Mutating an antibody Fv against Danio Si:dkeyp-80c12.8

The target was the Danio protein Si:dkeyp-80c12.8, possibly a single domain of it, with this sequence: MKKLCAVCILVIFTHDLARVSYTVMALKCNLCISKGTSLQCTPSVQTCFGSFDVCTHIQLRPQILGSASIRSCMTRSFCLIYTLNEDVNATCCNTDLCN

The binder was an antibody Fv, made of heavy-chain (HC) and light-chain (LC) variable domains, and it started as: VH: QVQLVQSGAEVKKPGASVKVSCKASGYNFTSYILSWVRQAPGQGLEWMGVIFPGLTPKYAQKLQGRVTMTTDTSTSTAYMELRSLRSDDTAVYYCARDGDPGLDVWGQGTTVTVSS VL: DIQMTQSPSSLSASVGDRVTITCRASEDVQNWLSWYQQKPGKAPKLLIYAASKLHTGVPSRFSGSGSGTDFTLTISSLQPEDFATYYCQQTTLPSTFGQGTKLEIK

Modelled complex:
């Protein structure tokens, strides 16, 4: 099966207008969603594509809104926006499985 | 056409305040962080802080207590106010959109001169 | 706040030379580092983000490398239009810029 032909398809269909990136820059992040009194979950691996080039770990502050956490791929800008939200603890990082 | 247009040059005396505006167009203003950066004459870039509409700004520690950043989403305009001006606040002040790759769109800069 | 130290503060080079500018962070910033070019009287222009990724429209002679605390911007074959000052920025919050490196041609 030619999953790698995403590069070939890009070249064939987008003869290019601008700079064409044929390389798939696949950051891998932990994917884990939990709720309730436990923030534990068994993460799976999420492959990030396009502008989703950051791993995030967002935790609702229990004293404010109860318990929940998310680990996933995210865009840098959205992840930074969460770091500005005082109702959450958010971390953002750019290496495989760093969350 | 993504664009940030800033207010005009200002001359101030020490102890005064200045408020610089930055009007955004060509993109969804409420979806991006906006950064403020200044540059004193002949010096490097200095990060001042960021704002996202509806959230609390984050400031450089050096400026904490003297700076206030705000937005008006009805006009897609950001504001940076610097109070208790000193001569070493003389600089060009930039606003810049913080896109996913980084500060990818910059305003033209606003010169603020603080002199007695 | 994380301090960013660039070196050299200035350098002169000839067209066609390979130029290297370095940036050191006082703390580990992983790959959260951008490089900017600024010409006199103009706003800075983004060149490199995430330490090594080339921004759209930037010539391929520019490249970035490094992670953690030590980062490098390389211009593989210097062109006359590359006369400028270069800044690194660590892009965590609060963010900080390096002091700049002035590149003079010839």
């Amino acid at each position: 099966m030619k999953k790698l032909c995403a590069v070939c398809i890009l070249v064939i269909f987008t003869h290019d207008l601008a700079r064409v990136s044929y390389t798939v820059m696949a950051l891998k992040c932990n994917l884990c969603i939990s709720k309730g009194t436990s923030l534990q979950c068994t993460p799976s691996v999420q492959t990030c594509f396009g502008s989703f080039d950051v791993c995030t770990h967002i935790q609702l502050r229990p004293q404010i809104l109860g318990s929940a956490s998310i680990r996933s791929c995210m865009t840098r800008s959205f992840c930074l926006i969460y770091t500005l939200n005082e109702d959450v603890n958010a971390t953002c990082c750019n290496t495989d499985l760093c969350n | 056409q993504v664009q940030l247009v800033q207010s005009g040059a200002e001359v101030k005396k020490p102890g005064a305040s200045v408020k610089v505006s930055c009007k955004a167009s060509g993109y969804n203003f409420t979806s991006y962080i906006l950064s403020w950066v200044r540059q004193a004459p002949g010096q490097g870039l200095e990060w001042m802080g960021v704002i996202f509409p509806g959230l609390t700004p984050k400031y450089a520690q050096k400026l904490q207590g003297r700076v206030t950043m705000t937005t008006d989403t009805s006009t897609s305009t950001a504001y940076m106010e610097l109070r208790s001006l000193r001569s070493d606040d003389t600089a060009v002040y930039y606003c810049a959109r913080d896109g996913d790759p980084g500060l990818d769109v910059w305003g033209q800069g606003t010169t603020v001169t603080v002199s007695s | 706040d994380i301090q960013m130290t660039q070196s050299p503060s200035s350098l002169s080079a000839s067209v066609g030379d390979r130029v290297t500018i370095t940036c050191r962070a006082s703390e580990d910033v992983q790959n959260w580092l951008s490089w900017y070019q600024q010409k006199p009287g103009k706003a800075p222009k983004l060149l490199i983000y995430a330490a090594s990724k080339l921004h759209t429209g930037v010539p391929s002679r520019f490249s970035g490398s490094g992670s953690g605390t030590d980062f490098t911007l390389t211009i593989s074959s210097l062109q006359p239009e590359d006369f400028a000052t270069y800044y690194c920025q660590q892009t965590t919050l609060p963010s900080t810029f390096g002091q700049g490196t002035k590149l003079e041609i010839k």

Numbering is sequential along each chain; residues marked HC or LC are the binder's, and all others are the target's. The site combined a helix bearing Arg76, Ser77 and the hydrophobic Leu80, Ile81 and Leu84 with a strand-and-loop surface including Asp53, Val54 and Cys92 through Thr95.

Initially, HC Ile33, HC Phe52, HC Leu55 and LC Leu93 covered the helix's hydrophobic face. HC Asp98 formed a salt bridge with Arg76, as did LC Lys53 with Asp53, while LC CDR1 lay around Asn94. All structures and binding effects described here were computed, not measured. Each trial began from the best design so far, and only variants predicted to improve on it were carried forward.

The first trial made LC Asn31→Tyr, replacing a residue that hydrogen-bonded to Asn94. The mutation was predicted to be tolerated, with no clear gain, and was not kept. The tyrosine rested against Asn94, probably trading a polar bond for ring packing of similar value.

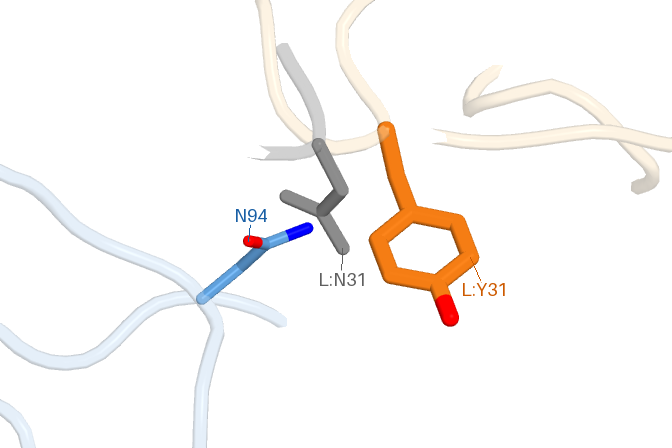
LC Asn31→Tyr beside Asn94, with the old side chain in gray, the new one in orange and the target in blue. Here and below, any dashes link polar atoms that lie close in one sampled model; only those that persist from model to model count as bonds in the text.

The second trial combined HC Ser31→Asp, LC Trp32→Phe and LC Ser52→Arg. HC Ser31 grazed Ile81, LC Ser52 had no lasting contact, and the tryptophan covered Val54, Arg76, Leu80, Cys92 and Asn94. The set was predicted to be advantageous and was adopted. The smaller ring exchanged Leu80 for Cys93, neither new charge found a partner, and HC Gly99 lost its backbone hydrogen bond to Arg76. Phenylalanine may have suited the strand surface better, but no mutation could be credited alone.

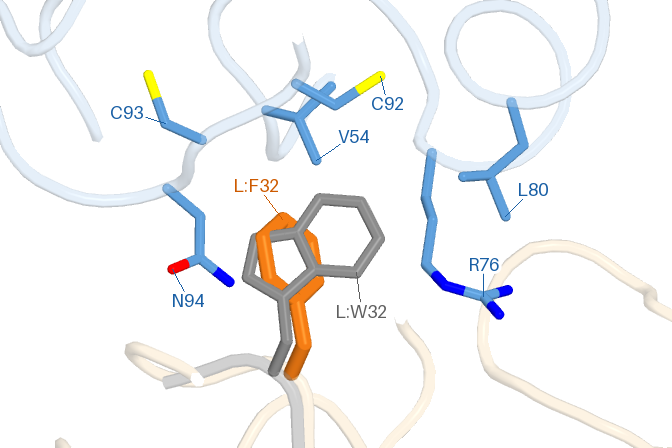
LC Trp32→Phe among target Val54, Arg76, Leu80, Cys92, Cys93 and Asn94.

Next came HC Tyr32→Leu, LC Asn31→Tyr and LC Leu33→Val. Of the old residues, only the asparagine steadily engaged the target, through a backbone hydrogen bond to Asn94. Predicted to be advantageous, this variant became the best design so far. LC Tyr31 kept that bond and lay against Asn94 and Thr95, HC Leu32 brushed Ser77, and LC Val33 made no steady contact. LC Gln30 also reached Thr95, and HC Gly99 regained its bond to Arg76. Since the tyrosine alone had been neutral, any benefit from it probably depended on its altered neighbors.

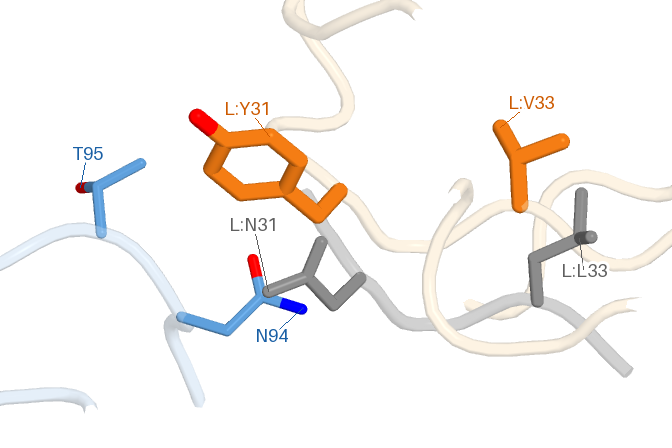
LC Asn31→Tyr and LC Leu33→Val with target Asn94 and Thr95.

The fourth trial introduced HC Phe52→Trp, HC Leu55→Ile and LC Phe32→Tyr. Both HC residues touched Ile81, the leucine also meeting Leu84 and Asn85, while LC Phe32 spanned Val54, Arg76 and Cys92 through Asn94. Together the mutations were predicted to be severely damaging. The complex could not be modelled reliably, so the cause stayed uncertain. A larger ring, a shifted branch or an added hydroxyl can each crowd a close-fitting surface, even when the substitution looks conservative.

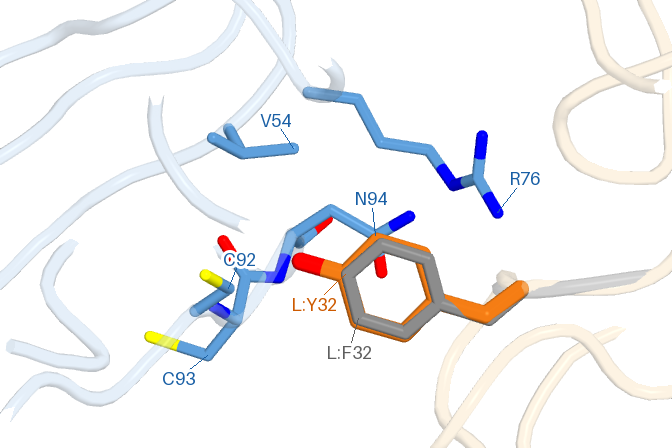
LC Phe32→Tyr, overlaid on the earlier design's pose, with target Val54, Arg76 and Cys92 through Asn94.

HC Pro101→Ala then changed a CDR3 residue with no stable hold on the target. This single mutation was predicted to be advantageous and was carried forward. Alanine made no steady contact either, and LC Phe32 stopped touching Arg76, so the contacts did not explain the gain. Removing proline's backbone constraint may have helped the neighboring HC Asp98 to HC Asp100 stretch settle against the helix.

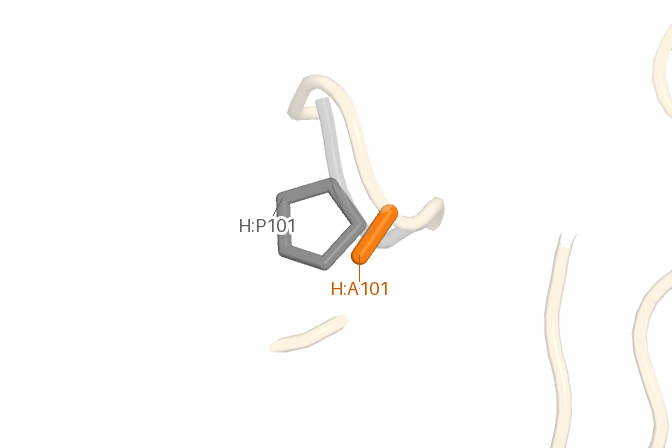
HC Pro101→Ala, with no target residue near enough to be drawn.

The sixth trial joined HC Leu55→Ala, HC Gly99→Thr and LC Phe32→Ser. The leucine had met Ile81, Leu84 and Asn85, the glycine backbone had bonded to Arg76, and the ring had covered Val54 and Cys92 through Asn94. The combination was predicted to be damaging. Threonine preserved the backbone bond, but alanine reached only Leu84, and serine offered just a hydrogen bond to Asn94. Lost nonpolar packing at the shortened side chains was a likely cause.

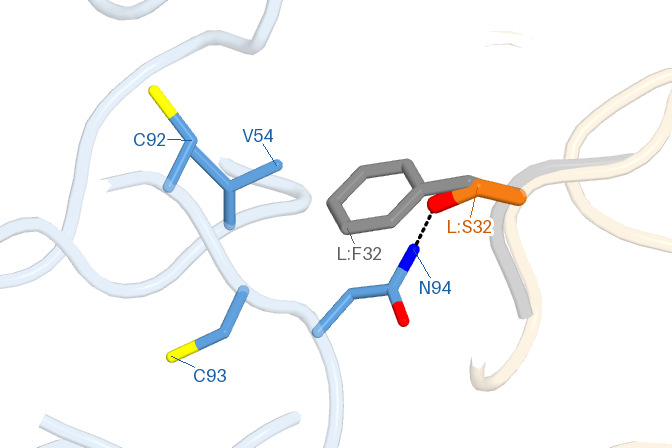
LC Phe32→Ser facing target Val54, Cys92, Cys93 and Asn94.

HC Leu55→Phe was tried alone, at the position lying over Ile81, Leu84 and Asn85. It was predicted to be tolerated, leaving the best design so far unchanged. The ring met the same residues, which suggested that this patch had room for a larger hydrophobic group but little extra to offer it.

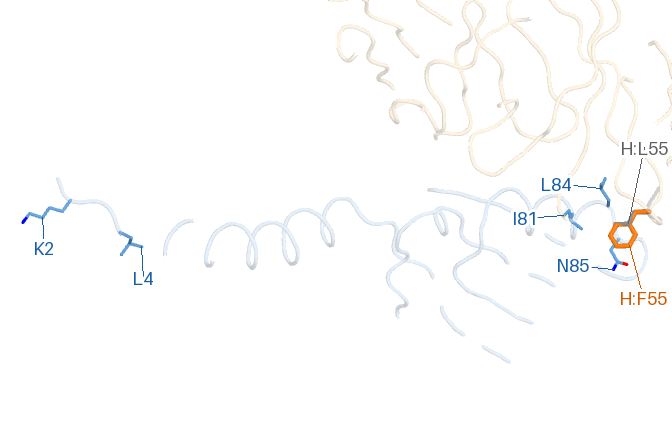
HC Leu55→Phe with target Lys2, Leu4, Ile81, Leu84 and Asn85.

Another single mutation, LC Phe32→Leu, replaced the ring resting on Val54, Cys92, Cys93 and Asn94. The predicted effect was damaging. Leucine retained only Asn94. Hydrophobic character alone was apparently insufficient here, where a broad, flat ring could bridge residues that a smaller, branched side chain could not.

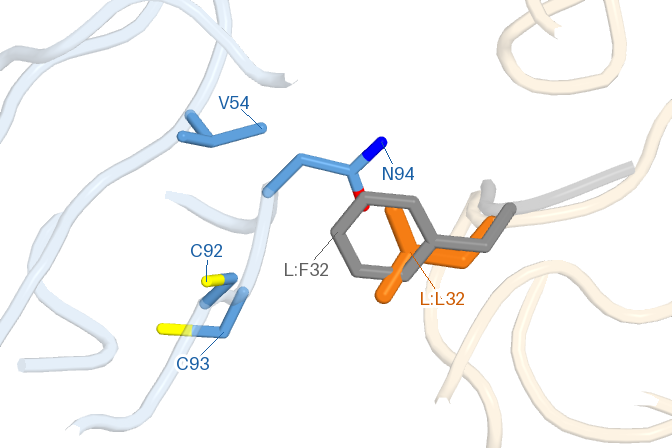
LC Phe32→Leu beside target Val54, Cys92, Cys93 and Asn94.

The ninth trial made HC Asp31→Ser, HC Gly99→Arg and LC Leu93→Gly. These positions had, respectively, skimmed Ile81, bonded to Arg76 through the backbone and pressed against Leu80. The changes were predicted to be highly damaging, and no dependable binding arrangement emerged. Plausibly, the new arginine brought bulk and positive charge too near Arg76, while the new glycine left Leu80 uncovered.

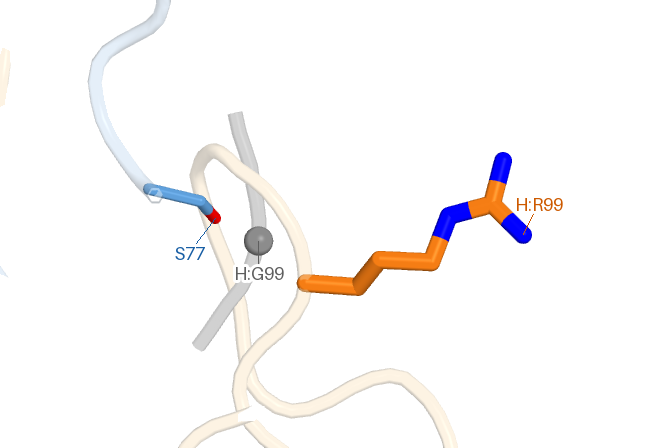
HC Gly99→Arg near target Ser77.

HC Leu32→Tyr and HC Ala101→Pro next restored two starting residues, alongside LC Tyr31→Leu. Beforehand, HC Leu32 barely reached Ser77, HC Ala101 had no steady partner, and LC Tyr31 lay across Asn94 and Thr95. This set was predicted to be damaging. LC Leu31 kept the packing and backbone bond at Asn94 but lost Thr95, while HC Asp98 gained a backbone bond to Ser77. The returning proline probably contributed, given the earlier predicted benefit of removing it, and the missing LC ring may have added to the cost.

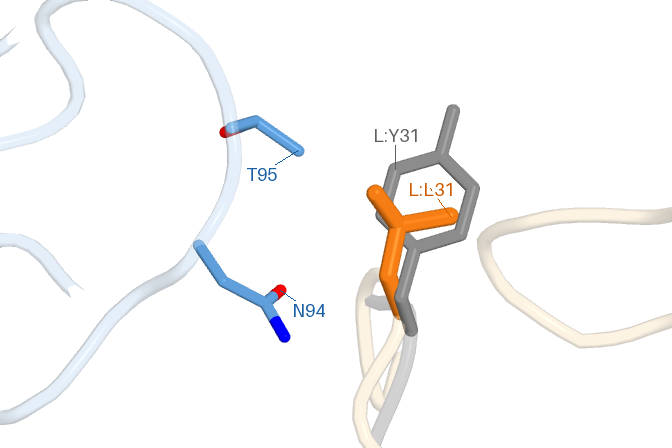
LC Tyr31→Leu with target Asn94 and Thr95.

The eleventh trial comprised HC Phe52→Glu, HC Thr56→Ser and LC Gln30→Leu. The phenylalanine had leaned on Ile81, the threonine had hydrogen-bonded to Glu86, and the glutamine had touched Cys93 and Thr95 while bonding to the Asn94 backbone. The result was predicted to be severely damaging, with no trustworthy complex to inspect. Glutamate would be a poor match for nonpolar Ile81, and leucine's side chain cannot form glutamine's hydrogen bond, so either could have mattered.

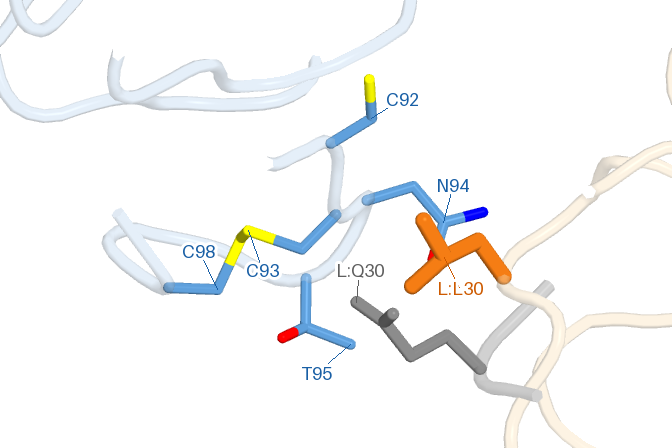
LC Gln30→Leu near target Cys92 through Thr95 and Cys98.

HC Ile33→Met, HC Phe52→Tyr and HC Asp100→Glu followed. The isoleucine had contacted Leu80, Ile81 and Leu84, and the phenylalanine Ile81; the aspartate had sat against Ser51 and Thr75 and hydrogen-bonded to Ser77. Jointly they were predicted to be damaging. Tyrosine still touched Ile81, but methionine lost Leu84. Glutamate gave up Ser77, bonded to Thr75 and the Arg76 backbone, and approached the negatively charged Asp53. Its extra length may thus have turned a well-placed acid into a source of repulsion.

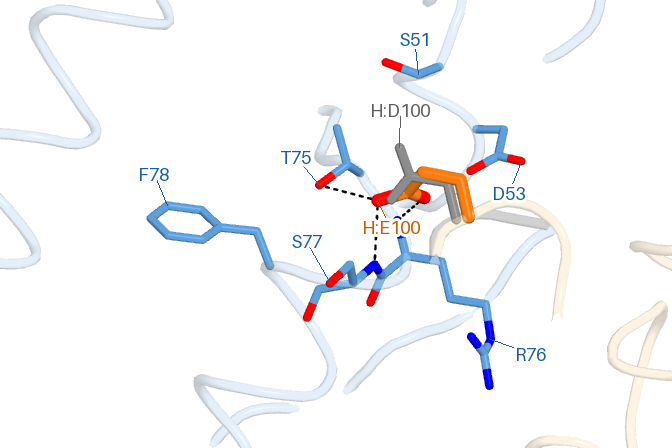
HC Asp100→Glu among target Ser51, Asp53 and Thr75 through Phe78.

The thirteenth trial brought HC Ile33→Tyr to the contact with Leu80, Ile81 and Leu84, HC Gly99→Asp to the backbone link with Arg76, and LC Tyr31→Leu to the contact with Asn94 and Thr95. It was predicted to be strongly damaging, and the antibody could not be placed with confidence. Added bulk at the two HC positions may have obstructed the helix, outweighing any attraction between the new aspartate and Arg76.

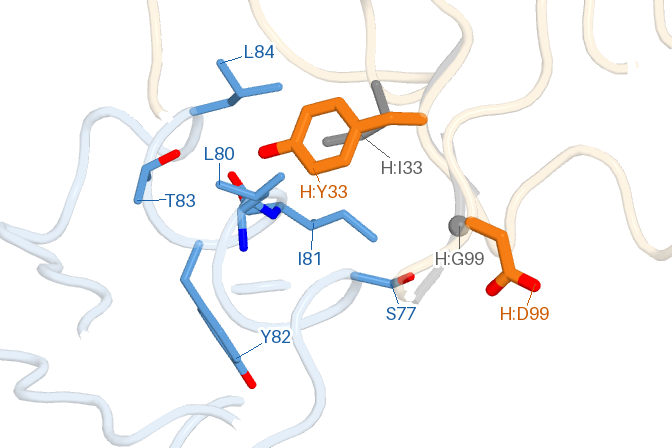
HC Ile33→Tyr and HC Gly99→Asp, overlaid on the earlier design's pose, with target Ser77 and Leu80 through Leu84.

Then came HC Gly99→Ile, LC Gln30→Trp and LC Tyr31→Gln. The glycine had bonded to Arg76, and the two LC residues had together held Cys93, Asn94 and Thr95. A severely damaging effect was predicted. Without a reliable structure, the explanation remained tentative: isoleucine could have strained a turn suited to glycine, while the LC mutations could have disrupted the fit around Asn94.

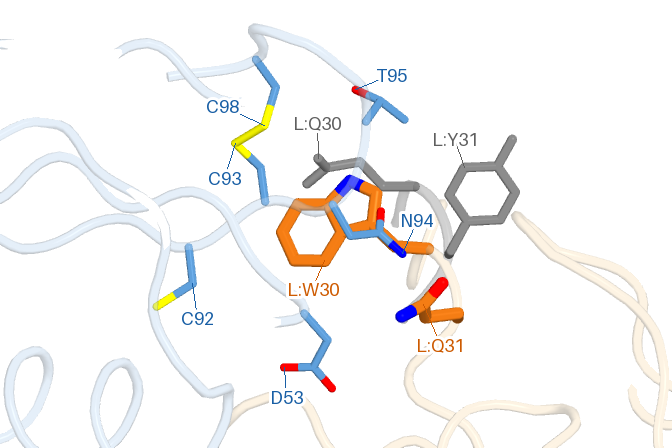
LC Gln30→Trp and LC Tyr31→Gln with target Asp53, Cys92 through Thr95 and Cys98.

The fifteenth trial made HC Asp31→Gly, HC Leu32→Lys and HC Gly102→Arg, at residues that only grazed Ile81, Ser77 and Arg76, respectively. These mutations were predicted to be very damaging. HC Gly31 brushed Phe78 and Ile81, HC Lys32 found no steady partner, and HC Arg102 pressed against the like-charged Arg76. Elsewhere, HC Gly99 lost its bond to Arg76, HC Ile33 lost Leu84 and HC Leu55 lost Asn85. Repulsion and crowding at Arg76 may have shifted the heavy chain on the helix.

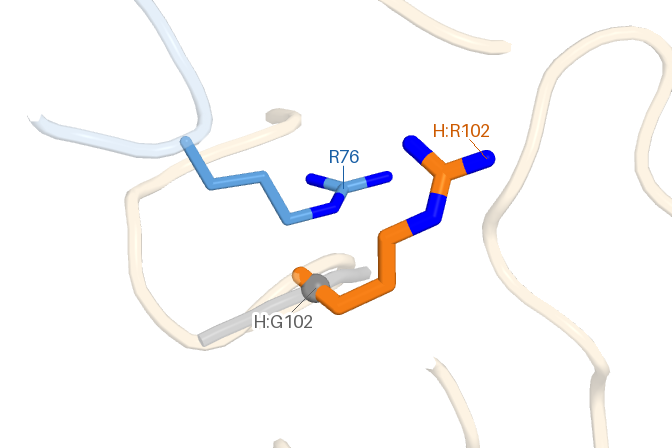
HC Gly102→Arg beside target Arg76.

HC Phe52→Lys, LC Gln30→Gly and LC Phe32→Trp were tested together. The HC ring had touched Ile81, the glutamine Cys93 through Thr95, and the LC ring Val54 and Cys92 through Asn94. The trio was predicted to be severely damaging. Lysine still reached Ile81, but glycine barely met Asn94 and Thr95, and HC Ile33 traded Leu84 for Ser77. Tryptophan gained Arg76 and a hydrogen bond to Asn94 but lost Cys93. Likely costs included the missing glutamine side chain and a charge beside the hydrophobic face.

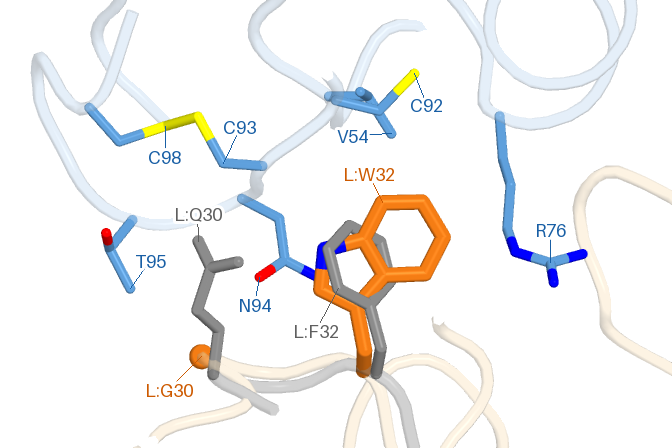
LC Phe32→Trp and LC Gln30→Gly with target Val54, Arg76, Cys92 through Thr95 and Cys98.

The seventeenth trial isolated HC Leu32→Tyr, where leucine lightly touched Ser77. The reversion was predicted to be tolerated, essentially neutral, and was not adopted. Tyrosine made no lasting contact. This suggested that the choice between these residues mattered little, and that the accompanying mutations drove the third and tenth trials.

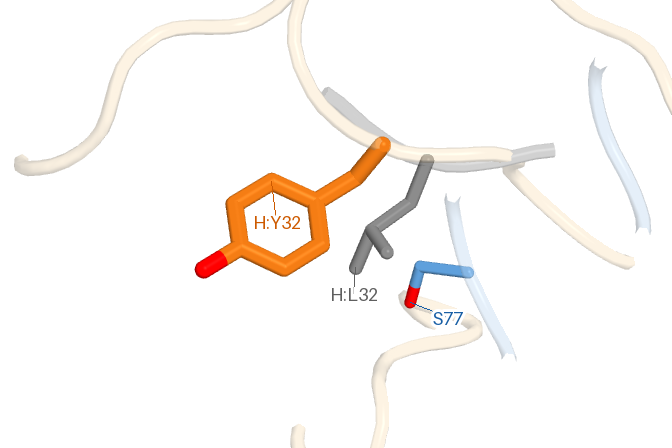
HC Leu32→Tyr near target Ser77.

The eighteenth trial combined HC Gly54→Gln, HC Thr56→Phe and LC Gln30→Ser. The glycine had no regular contact, the threonine bonded to Glu86, and the glutamine engaged Cys93, Thr95 and the Asn94 backbone. The set was predicted to be strongly damaging. HC Gln54 found no partner, and HC Phe56 lay against Glu86 without the hydrogen bond. LC Ser30 bonded to Asn94 but no longer reached Cys93 or Thr95. These losses probably contributed, although replacing the glycine could also have strained its loop.

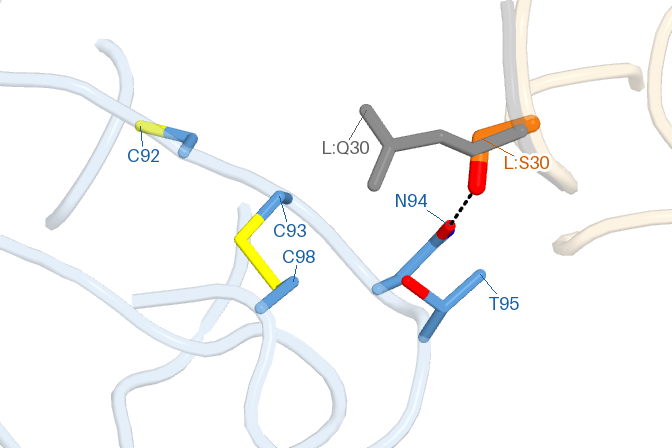
LC Gln30→Ser with target Cys92 through Thr95 and Cys98.

The best design overall came from the fifth trial: VH: QVQLVQSGAEVKKPGASVKVSCKASGYNFTDLILSWVRQAPGQGLEWMGVIFPGLTPKYAQKLQGRVTMTTDTSTSTAYMELRSLRSDDTAVYYCARDGDAGLDVWGQGTTVTVSS VL: DIQMTQSPSSLSASVGDRVTITCRASEDVQYFVSWYQQKPGKAPKLLIYAARKLHTGVPSRFSGSGSGTDFTLTISSLQPEDFATYYCQQTTLPSTFGQGTKLEIK

It carried HC Ser31→Asp, HC Tyr32→Leu, HC Pro101→Ala, LC Asn31→Tyr, LC Trp32→Phe, LC Leu33→Val and LC Ser52→Arg. It was predicted to be far better than the starting design, and its interface was modelled with confidence.

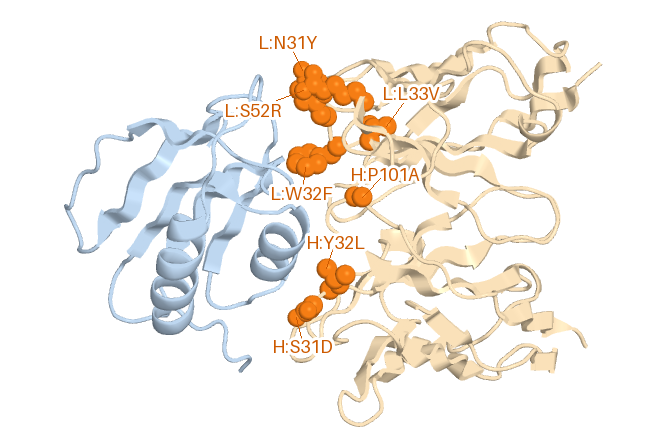
The whole final complex, with the target in pale blue, the binder in pale orange and side chains that differ from the start as orange spheres.

Against this target, the predictions favored hydrophobic cover for Leu80, Ile81 and Leu84, supplied by HC Ile33, HC Val50, HC Phe52, LC Leu93 and either leucine or phenylalanine at HC position 55. Around that patch, the favored design paired HC Asp98 with Arg76, the short acid HC Asp100 with Ser77, HC Thr56 with Glu86 and LC Lys53 with Asp53, while the backbones of HC Gly99 and LC Thr91 also held Arg76. Near Asn94, it used the long, polar LC Gln30 and the aromatic LC Tyr31 and LC Phe32.

The clearest predicted preferences, each isolated by a single mutation, were phenylalanine over leucine at LC position 32 and alanine over proline at HC position 101. With less certainty, because the mutations came in groups, the predictions favored keeping HC Gly99 and LC Gln30 and avoiding positive charge near Arg76, a longer acid near Asp53, and charged or very small side chains against the helix's hydrophobic face.